Recognition of a cupin domain by a nanobody

A protein surface that mixes charged side chains with hydrophobic ones poses a problem of compensation. A binder gains by covering the nonpolar parts, but each polar group it strips of water needs a new partner. The site considered here, on a cupin domain protein from Actinomycetes, is such a surface, and the binder is a nanobody (VHH). All structures and binding outcomes come from computed models of the complex, and none is measured.

Target sequence: MTTWVLSGDDGRNGLTVARIRVVRPASRRPEDQRVHPGRDWFTVLSGTIELLLGEREVLVHEGEAASFSTMTPHAFGARGGPAEVIAVFDPDGERNHVDA

Starting nanobody sequence: QVQLQESGGGLVQAGGSLRLSCAASGSTTRILDNGWYRQAPGKQRELVAVIFFGRKANADSVKGRFTISRDNAKNTVYLQMDSLRPEDTAVYYCNADLGFHWGDNYWGQGTQVTVSS

Here is the predicted structure of the unmutated complex.
């Protein structure tokens, strides 16, 4: 996996934007799923992303996008070869749902 | 590349306190977030607490009793554990994420916490 951060990375003062190249399938071990504050949004530039949300699997194909709360246990991987995404992470995305 | 070392576990009576530490070494300049997880025998590893860009969240089972914190200058994350209960008995694991939460993360070896009645 290779990550290119395209923006500032303060978390408290703005969004983090990254281009990410994913080459491995998602880990199927539940202990590899992570939880942290915020909301992630991504769009698939090429390939297919498998997004694991607990026991759910969501396939996100080229040209599609997804958004999810990072407080849900999650993992990512490429399905059927390398994938590339633009990801936007908002560390405050769950704090002020009504006020955002 | 990154090594995580937990410490501060041990045996404590119910109602007591422990402070766990997780010191990071190696190529630590890319650590983006940290977490504490725990695993009791025969159970799945579960989230305890996370810190991510200064934001904190706890599992419901430990809310109000455990506090995660991070000292960026020392590359060390802490878990302050108060009002401990026998059901908190588990191996506690530290996690560090270097890959902008997209799969590049590291785990410590774990530290045993045992809470006696």

Numbering runs sequentially along each chain and follows no antibody scheme. Every mutation is in the binder, and each candidate is compared with the parent sequence, the best design up to that point.

The first candidate is p.Gly54Asn/p.Gly103Glu. Gly54, in CDR2, has no stable contact, while Gly103, in CDR3, grazes target Met1 and Arg34. As a result of the pair, predicted affinity decreases. No reliable pose emerges. Either glycine may permit a loop conformation that larger residues resist, but their effects cannot be separated.

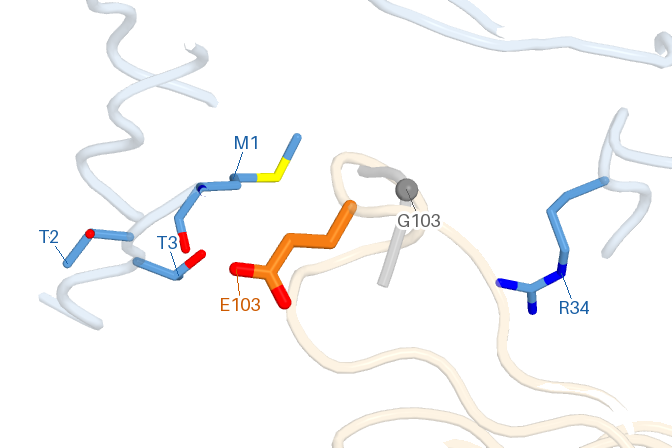
Mutation p.Gly103Glu near target Met1, Thr2, Thr3 and Arg34, with the old side chain gray, the new one orange and target residues blue. In every panel, a dashed line is a polar contact in that particular model; only those that persist from model to model count as bonds in the text.

The mutation p.Val50Pro replaces a CDR2 residue that rests against target Pro37. Carrying it, the nanobody is predicted to bind worse than the parent sequence. Its placement is uncertain; proline lacks a backbone NH and may disturb the local structure as well as the packing.

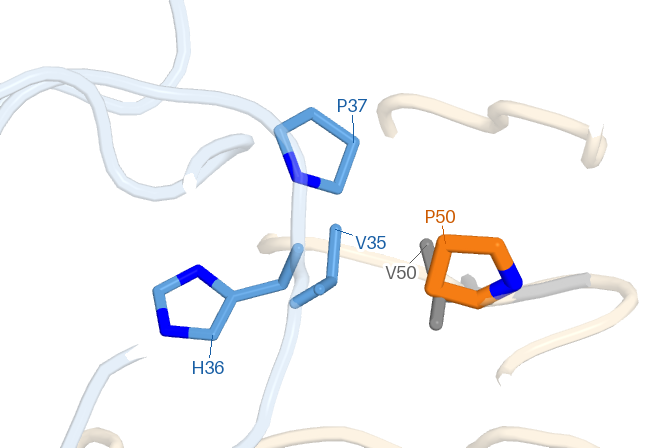
Mutation p.Val50Pro, overlaid on the parent pose, with target Val35, His36 and Pro37.

In p.Phe52Tyr/p.Asp104Glu, the CDR2 phenylalanine lies against target His36 and Phe89, and the CDR3 aspartate only brushes target Met1. With these mutations in place, the modelled target is engaged about as well as before. Both are conservative, which may explain the tolerance, although the pose is doubtful and the parent sequence is kept.

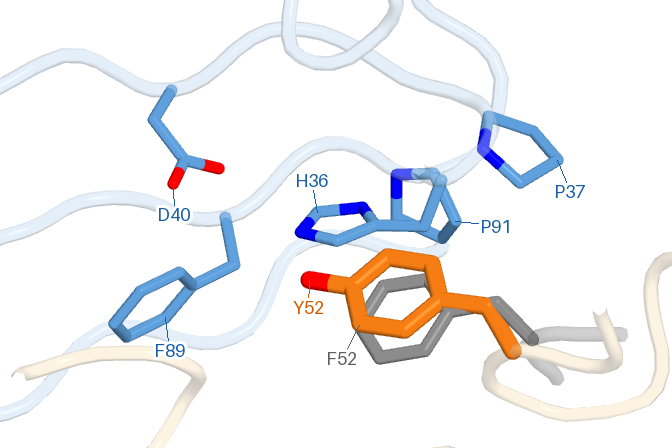
Mutation p.Phe52Tyr with target His36, Pro37, Asp40, Phe89 and Pro91.

The candidate p.Val50Ala/p.Gly99Thr alters the valine on target Pro37 and a CDR3 glycine in marginal contact with target Met1 and Thr3. Computed affinity falls as a result, and no pose is dependable. Alanine offers less nonpolar surface and threonine restricts the backbone, so either could be responsible.

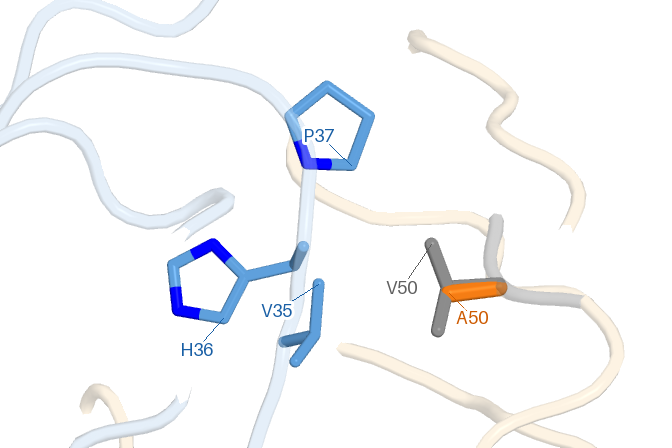
Mutation p.Val50Ala, overlaid on the parent pose, with target Val35, His36 and Pro37.

The pair p.Phe52His/p.Phe100Ser replaces the ring on target His36 and Phe89 together with a CDR3 ring covering target Thr16, Ala18, Ile20, Ala87 and Phe89. Carrying both, the nanobody is expected to bind less well. The model settles on no clear pose, plausibly because smaller, polar side chains suit this largely hydrophobic patch poorly.

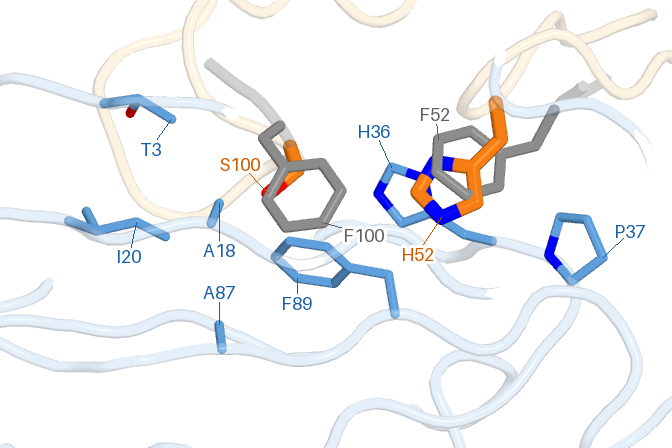
Mutations p.Phe52His/p.Phe100Ser with target Ile20, His36, Ala87 and Phe89.

Both mutations of p.Asp97Trp/p.Trp102Tyr fall in CDR3. Asp97 forms a salt bridge with target Arg34. Trp102 sits among target Met1, Ile20, Phe42, Ile49, Phe76, Val85 and Ala87 and hydrogen-bonds to target Asp40. With the pair in place, predicted engagement improves, and this becomes the parent sequence. Trp97 lies along target Asp32, Gln33 and Arg34, while Tyr102 keeps to target Met1, Ile20 and Phe76. Binder Gly99 gains a backbone hydrogen bond to target Arg34, and binder Asn105 bonds to the backbone of target Glu31, although framework contacts from Tyr37 and Arg45 lapse. The loop appears to seat differently, and neither mutation can be credited alone.

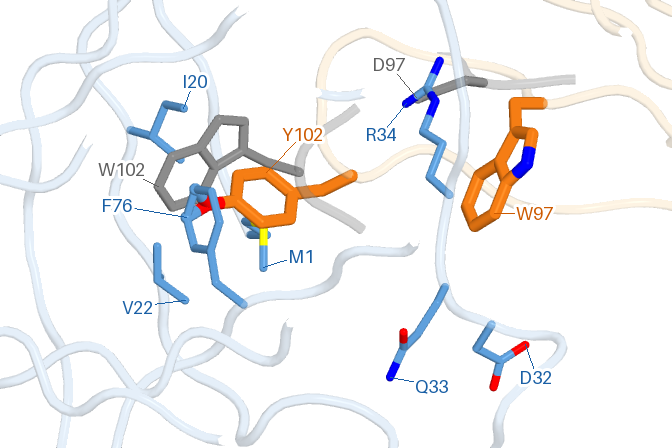
Mutations p.Asp97Trp/p.Trp102Tyr with target Met1, Ile20, Asp32, Gln33, Arg34 and Phe76.

The candidate p.Arg55Gly/p.Tyr102Phe changes that tyrosine and a CDR2 arginine that lies on target Pro37 and Pro91 and pairs with target Asp92. As a result, predicted affinity drops sharply, with no trustworthy pose. Removing the arginine's packing and charge is a likely cause, but the missing hydroxyl may also count.

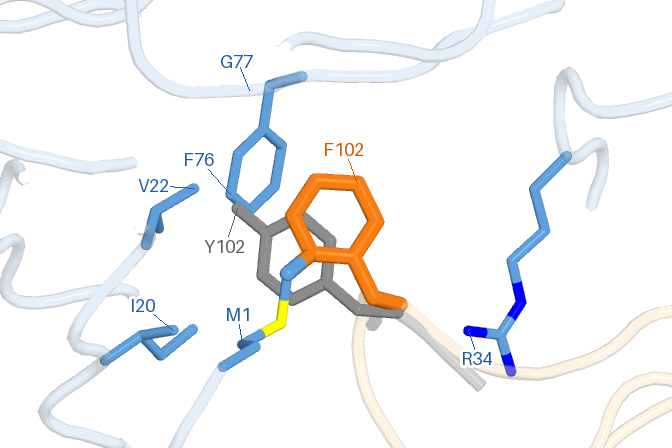
Mutation p.Tyr102Phe with target Met1, Ile20, Val22, Arg34 and Phe76.

In p.Arg55Lys/p.Trp97Arg, the same arginine is replaced along with the tryptophan on target Asp32, Gln33 and Arg34. Carrying these, the nanobody is modelled as binding worse than the parent sequence. The pose is unresolved. Lysine keeps the charge but lacks the flat guanidinium group, and Arg97 could be repelled by target Arg34.

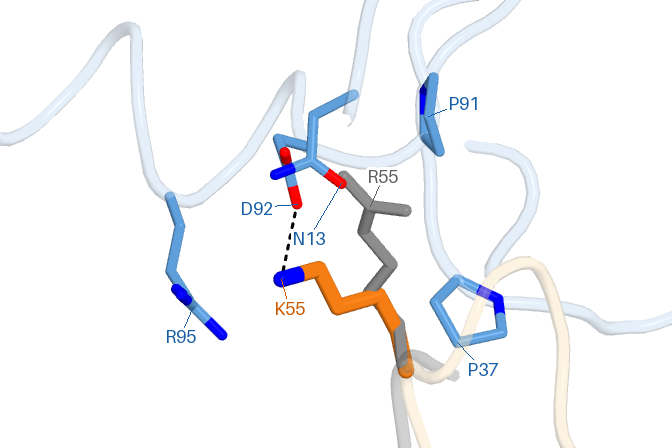
Mutation p.Arg55Lys with target Asn13, Pro37, Pro91, Asp92 and Arg95.

The mutation p.Leu32Glu concerns a CDR1 leucine that scarcely reaches target Arg34. With it in place, the target is predicted to be engaged better, and the glutamate is carried forward. Glu32 forms a salt bridge with target Arg12, so an underused position probably gains by acquiring a complementary charge. Elsewhere, binder Tyr102 hydrogen-bonds to target Asp40, and binder Asp104 pairs with target Arg24.

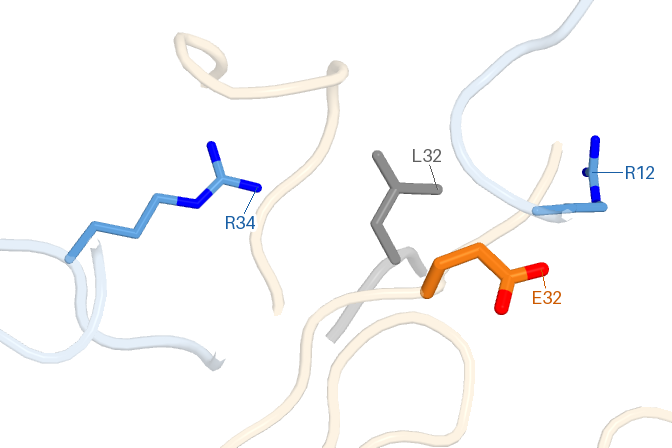
Mutation p.Leu32Glu with target Arg12 and Arg34.

In CDR2, p.Phe53Arg replaces a ring that now lies against target Asp10 and Gly11. Computed affinity increases as a result, giving a new parent sequence. Arg53 hydrogen-bonds to target Thr16, and this polar edge seems better served by a donor than by a phenyl ring. Binder Asp33 gains contact with target His36, while binder Tyr102 meets target Val22 and loses its bond to Asp40.

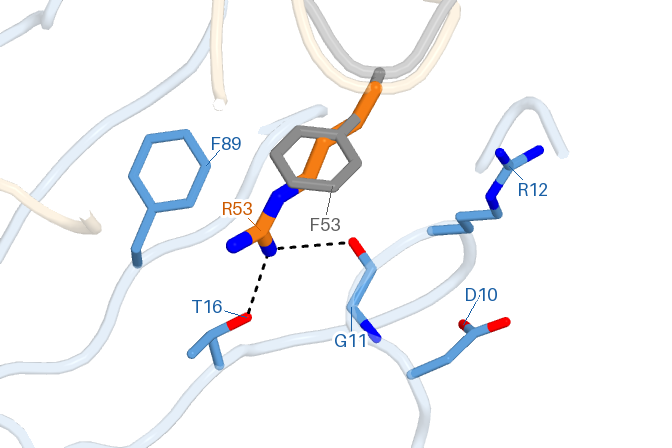
Mutation p.Phe53Arg with target Asp10, Gly11, Arg12, Thr16 and Phe89.

The mutation p.Gly99Ile affects the glycine whose backbone bonds to target Arg34. Carrying it, the nanobody is predicted to bind far worse. Ile99 makes no lasting contact, and binder Asp33, His101 and Tyr102 lose packing against target His36, Ile20 and Val22, respectively. A β-branched residue may be unable to adopt the backbone geometry this loop needs.

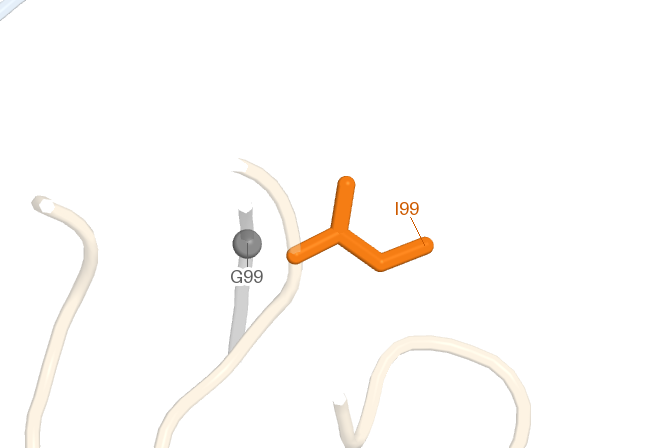
Mutation p.Gly99Ile, with the parent overlaid on the new pose and no target residue near enough to be drawn.

In CDR1, p.Asp33Thr replaces an aspartate that pairs with target Arg34 and touches target His36. With threonine in place, modelled engagement is poorer. The His36 contact survives, but the salt bridge does not. That loss apparently outweighs new contacts from binder Phe52 to target Pro91 and from the backbone of binder Leu98 to target Arg34.

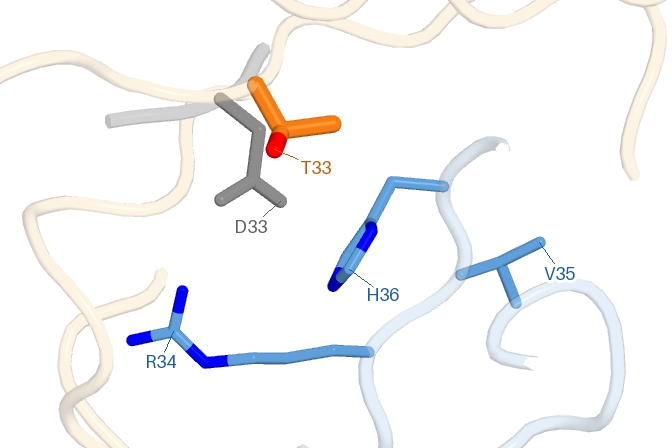
Mutation p.Asp33Thr with target Arg34, Val35 and His36.

The mutation p.Gly103Asp alters a glycine that skims target Met1, Arg24 and Arg34. Predicted affinity holds, and the parent sequence stays. Asp103 forms a salt bridge with target Arg24, and binder Phe100 gains target Ile20 as binder Tyr102 loses target Val22. The new ion pair may only repay the cost of desolvating it.

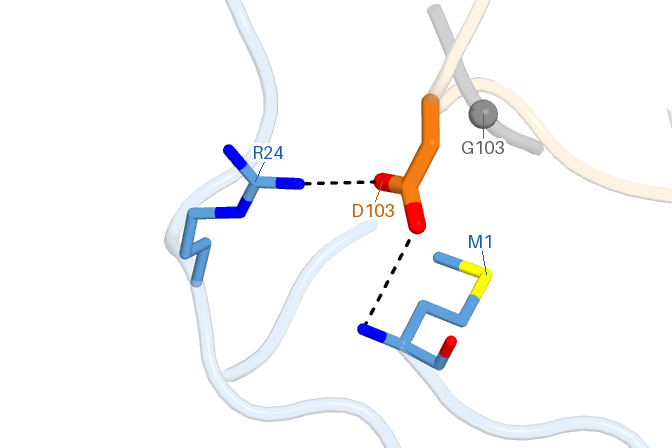
Mutation p.Gly103Asp with target Met1 and Arg24.

The candidate p.Asp33Val/p.Gly103Asp combines that mutation with replacement of the aspartate at target Arg34 and His36. Carrying both, the nanobody is expected to bind much worse, and no convincing pose is found. Since Asp103 alone is neutral in effect, suspicion falls on valine, which, like threonine, cannot balance the arginine's charge.

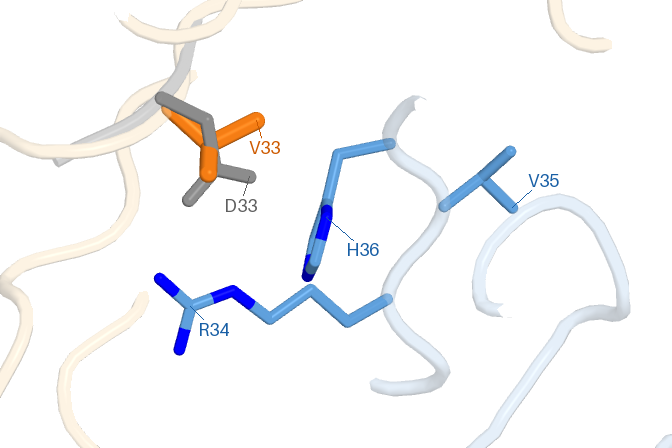
Mutation p.Asp33Val, overlaid on the parent pose, with target Arg34, Val35 and His36.

With p.Gly99Trp, the glycine bonded to target Arg34 is again replaced. The target is predicted to be engaged less well than by the parent sequence. Trp99 retains the backbone hydrogen bond, so the contacts do not explain the decline. Tryptophan costs less than isoleucine, suggesting that backbone preference matters more than sheer bulk.

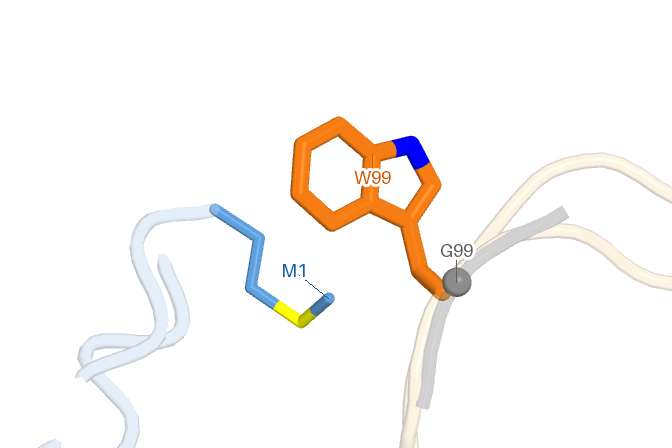
Mutation p.Gly99Trp with target Met1.

In p.His101Asn/p.Gly103Asp, the CDR3 histidine lies against target Ile20, Asp40, Phe76 and Ala87 and hydrogen-bonds to Asp40, while the glycine makes only glancing contacts. As a result of the pair, computed affinity rises, and both mutations are kept. The pose shifts: Asn101 touches target Met1 and bonds to its backbone, and Asp103 pairs with target Arg24. Binder Phe52 moves from target Phe89 toward Pro37 and Pro91, and binder Val50 takes over target Val35 from Leu47. Because Asp103 alone changes little, Asn101 probably enables the improvement, though it may need the aspartate.

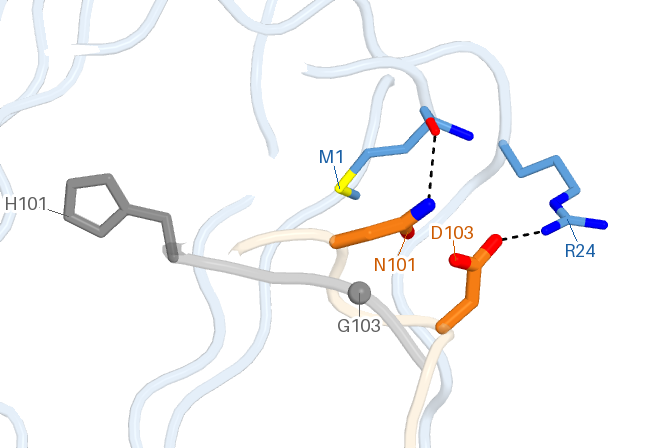
Mutations p.His101Asn/p.Gly103Asp with target Met1 and Arg24, the parent overlaid on the new pose.

This candidate is the best overall, with a confidently modelled interface and far better predicted binding than the start. It carries p.Leu32Glu/p.Phe53Arg/p.Asp97Trp/p.His101Asn/p.Trp102Tyr/p.Gly103Asp.

Final nanobody sequence: QVQLQESGGGLVQAGGSLRLSCAASGSTTRIEDNGWYRQAPGKQRELVAVIFRGRKANADSVKGRFTISRDNAKNTVYLQMDSLRPEDTAVYYCNAWLGFNYDDNYWGQGTQVTVSS

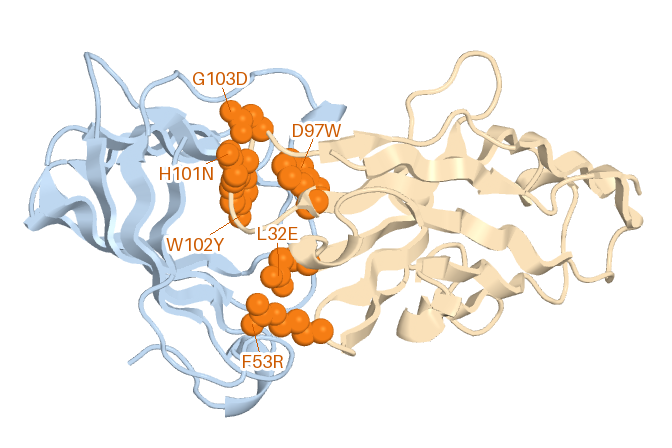
The final complex, with the target pale blue, the binder pale orange and side chains that differ from the start as orange spheres.

The predictions favor a binder that answers the target's arginines with acids: Glu32 for Arg12, Asp33 for Arg34 and, with no gain by itself, Asp103 for Arg24. They favor binder Arg53 as a hydrogen-bond donor to target Thr16 and the Gly11 and Gly14 backbone, and retention of binder Arg55 opposite target Asp92. Packing comes from binder Val50 and Phe52 around target His36 and Pro37, Trp97 on target Asp32 and Arg34, and Phe100 on target Thr16 and Phe89. Binder Asn101 meets target Met1, and Tyr102 combines packing near target Phe76 with hydrogen bonds to target Asp40 and His74. Several of these preferences rest on paired mutations. The clearest things to avoid, according to the models, are large side chains at binder position 99, loss of the acid at 33 and proline at 50.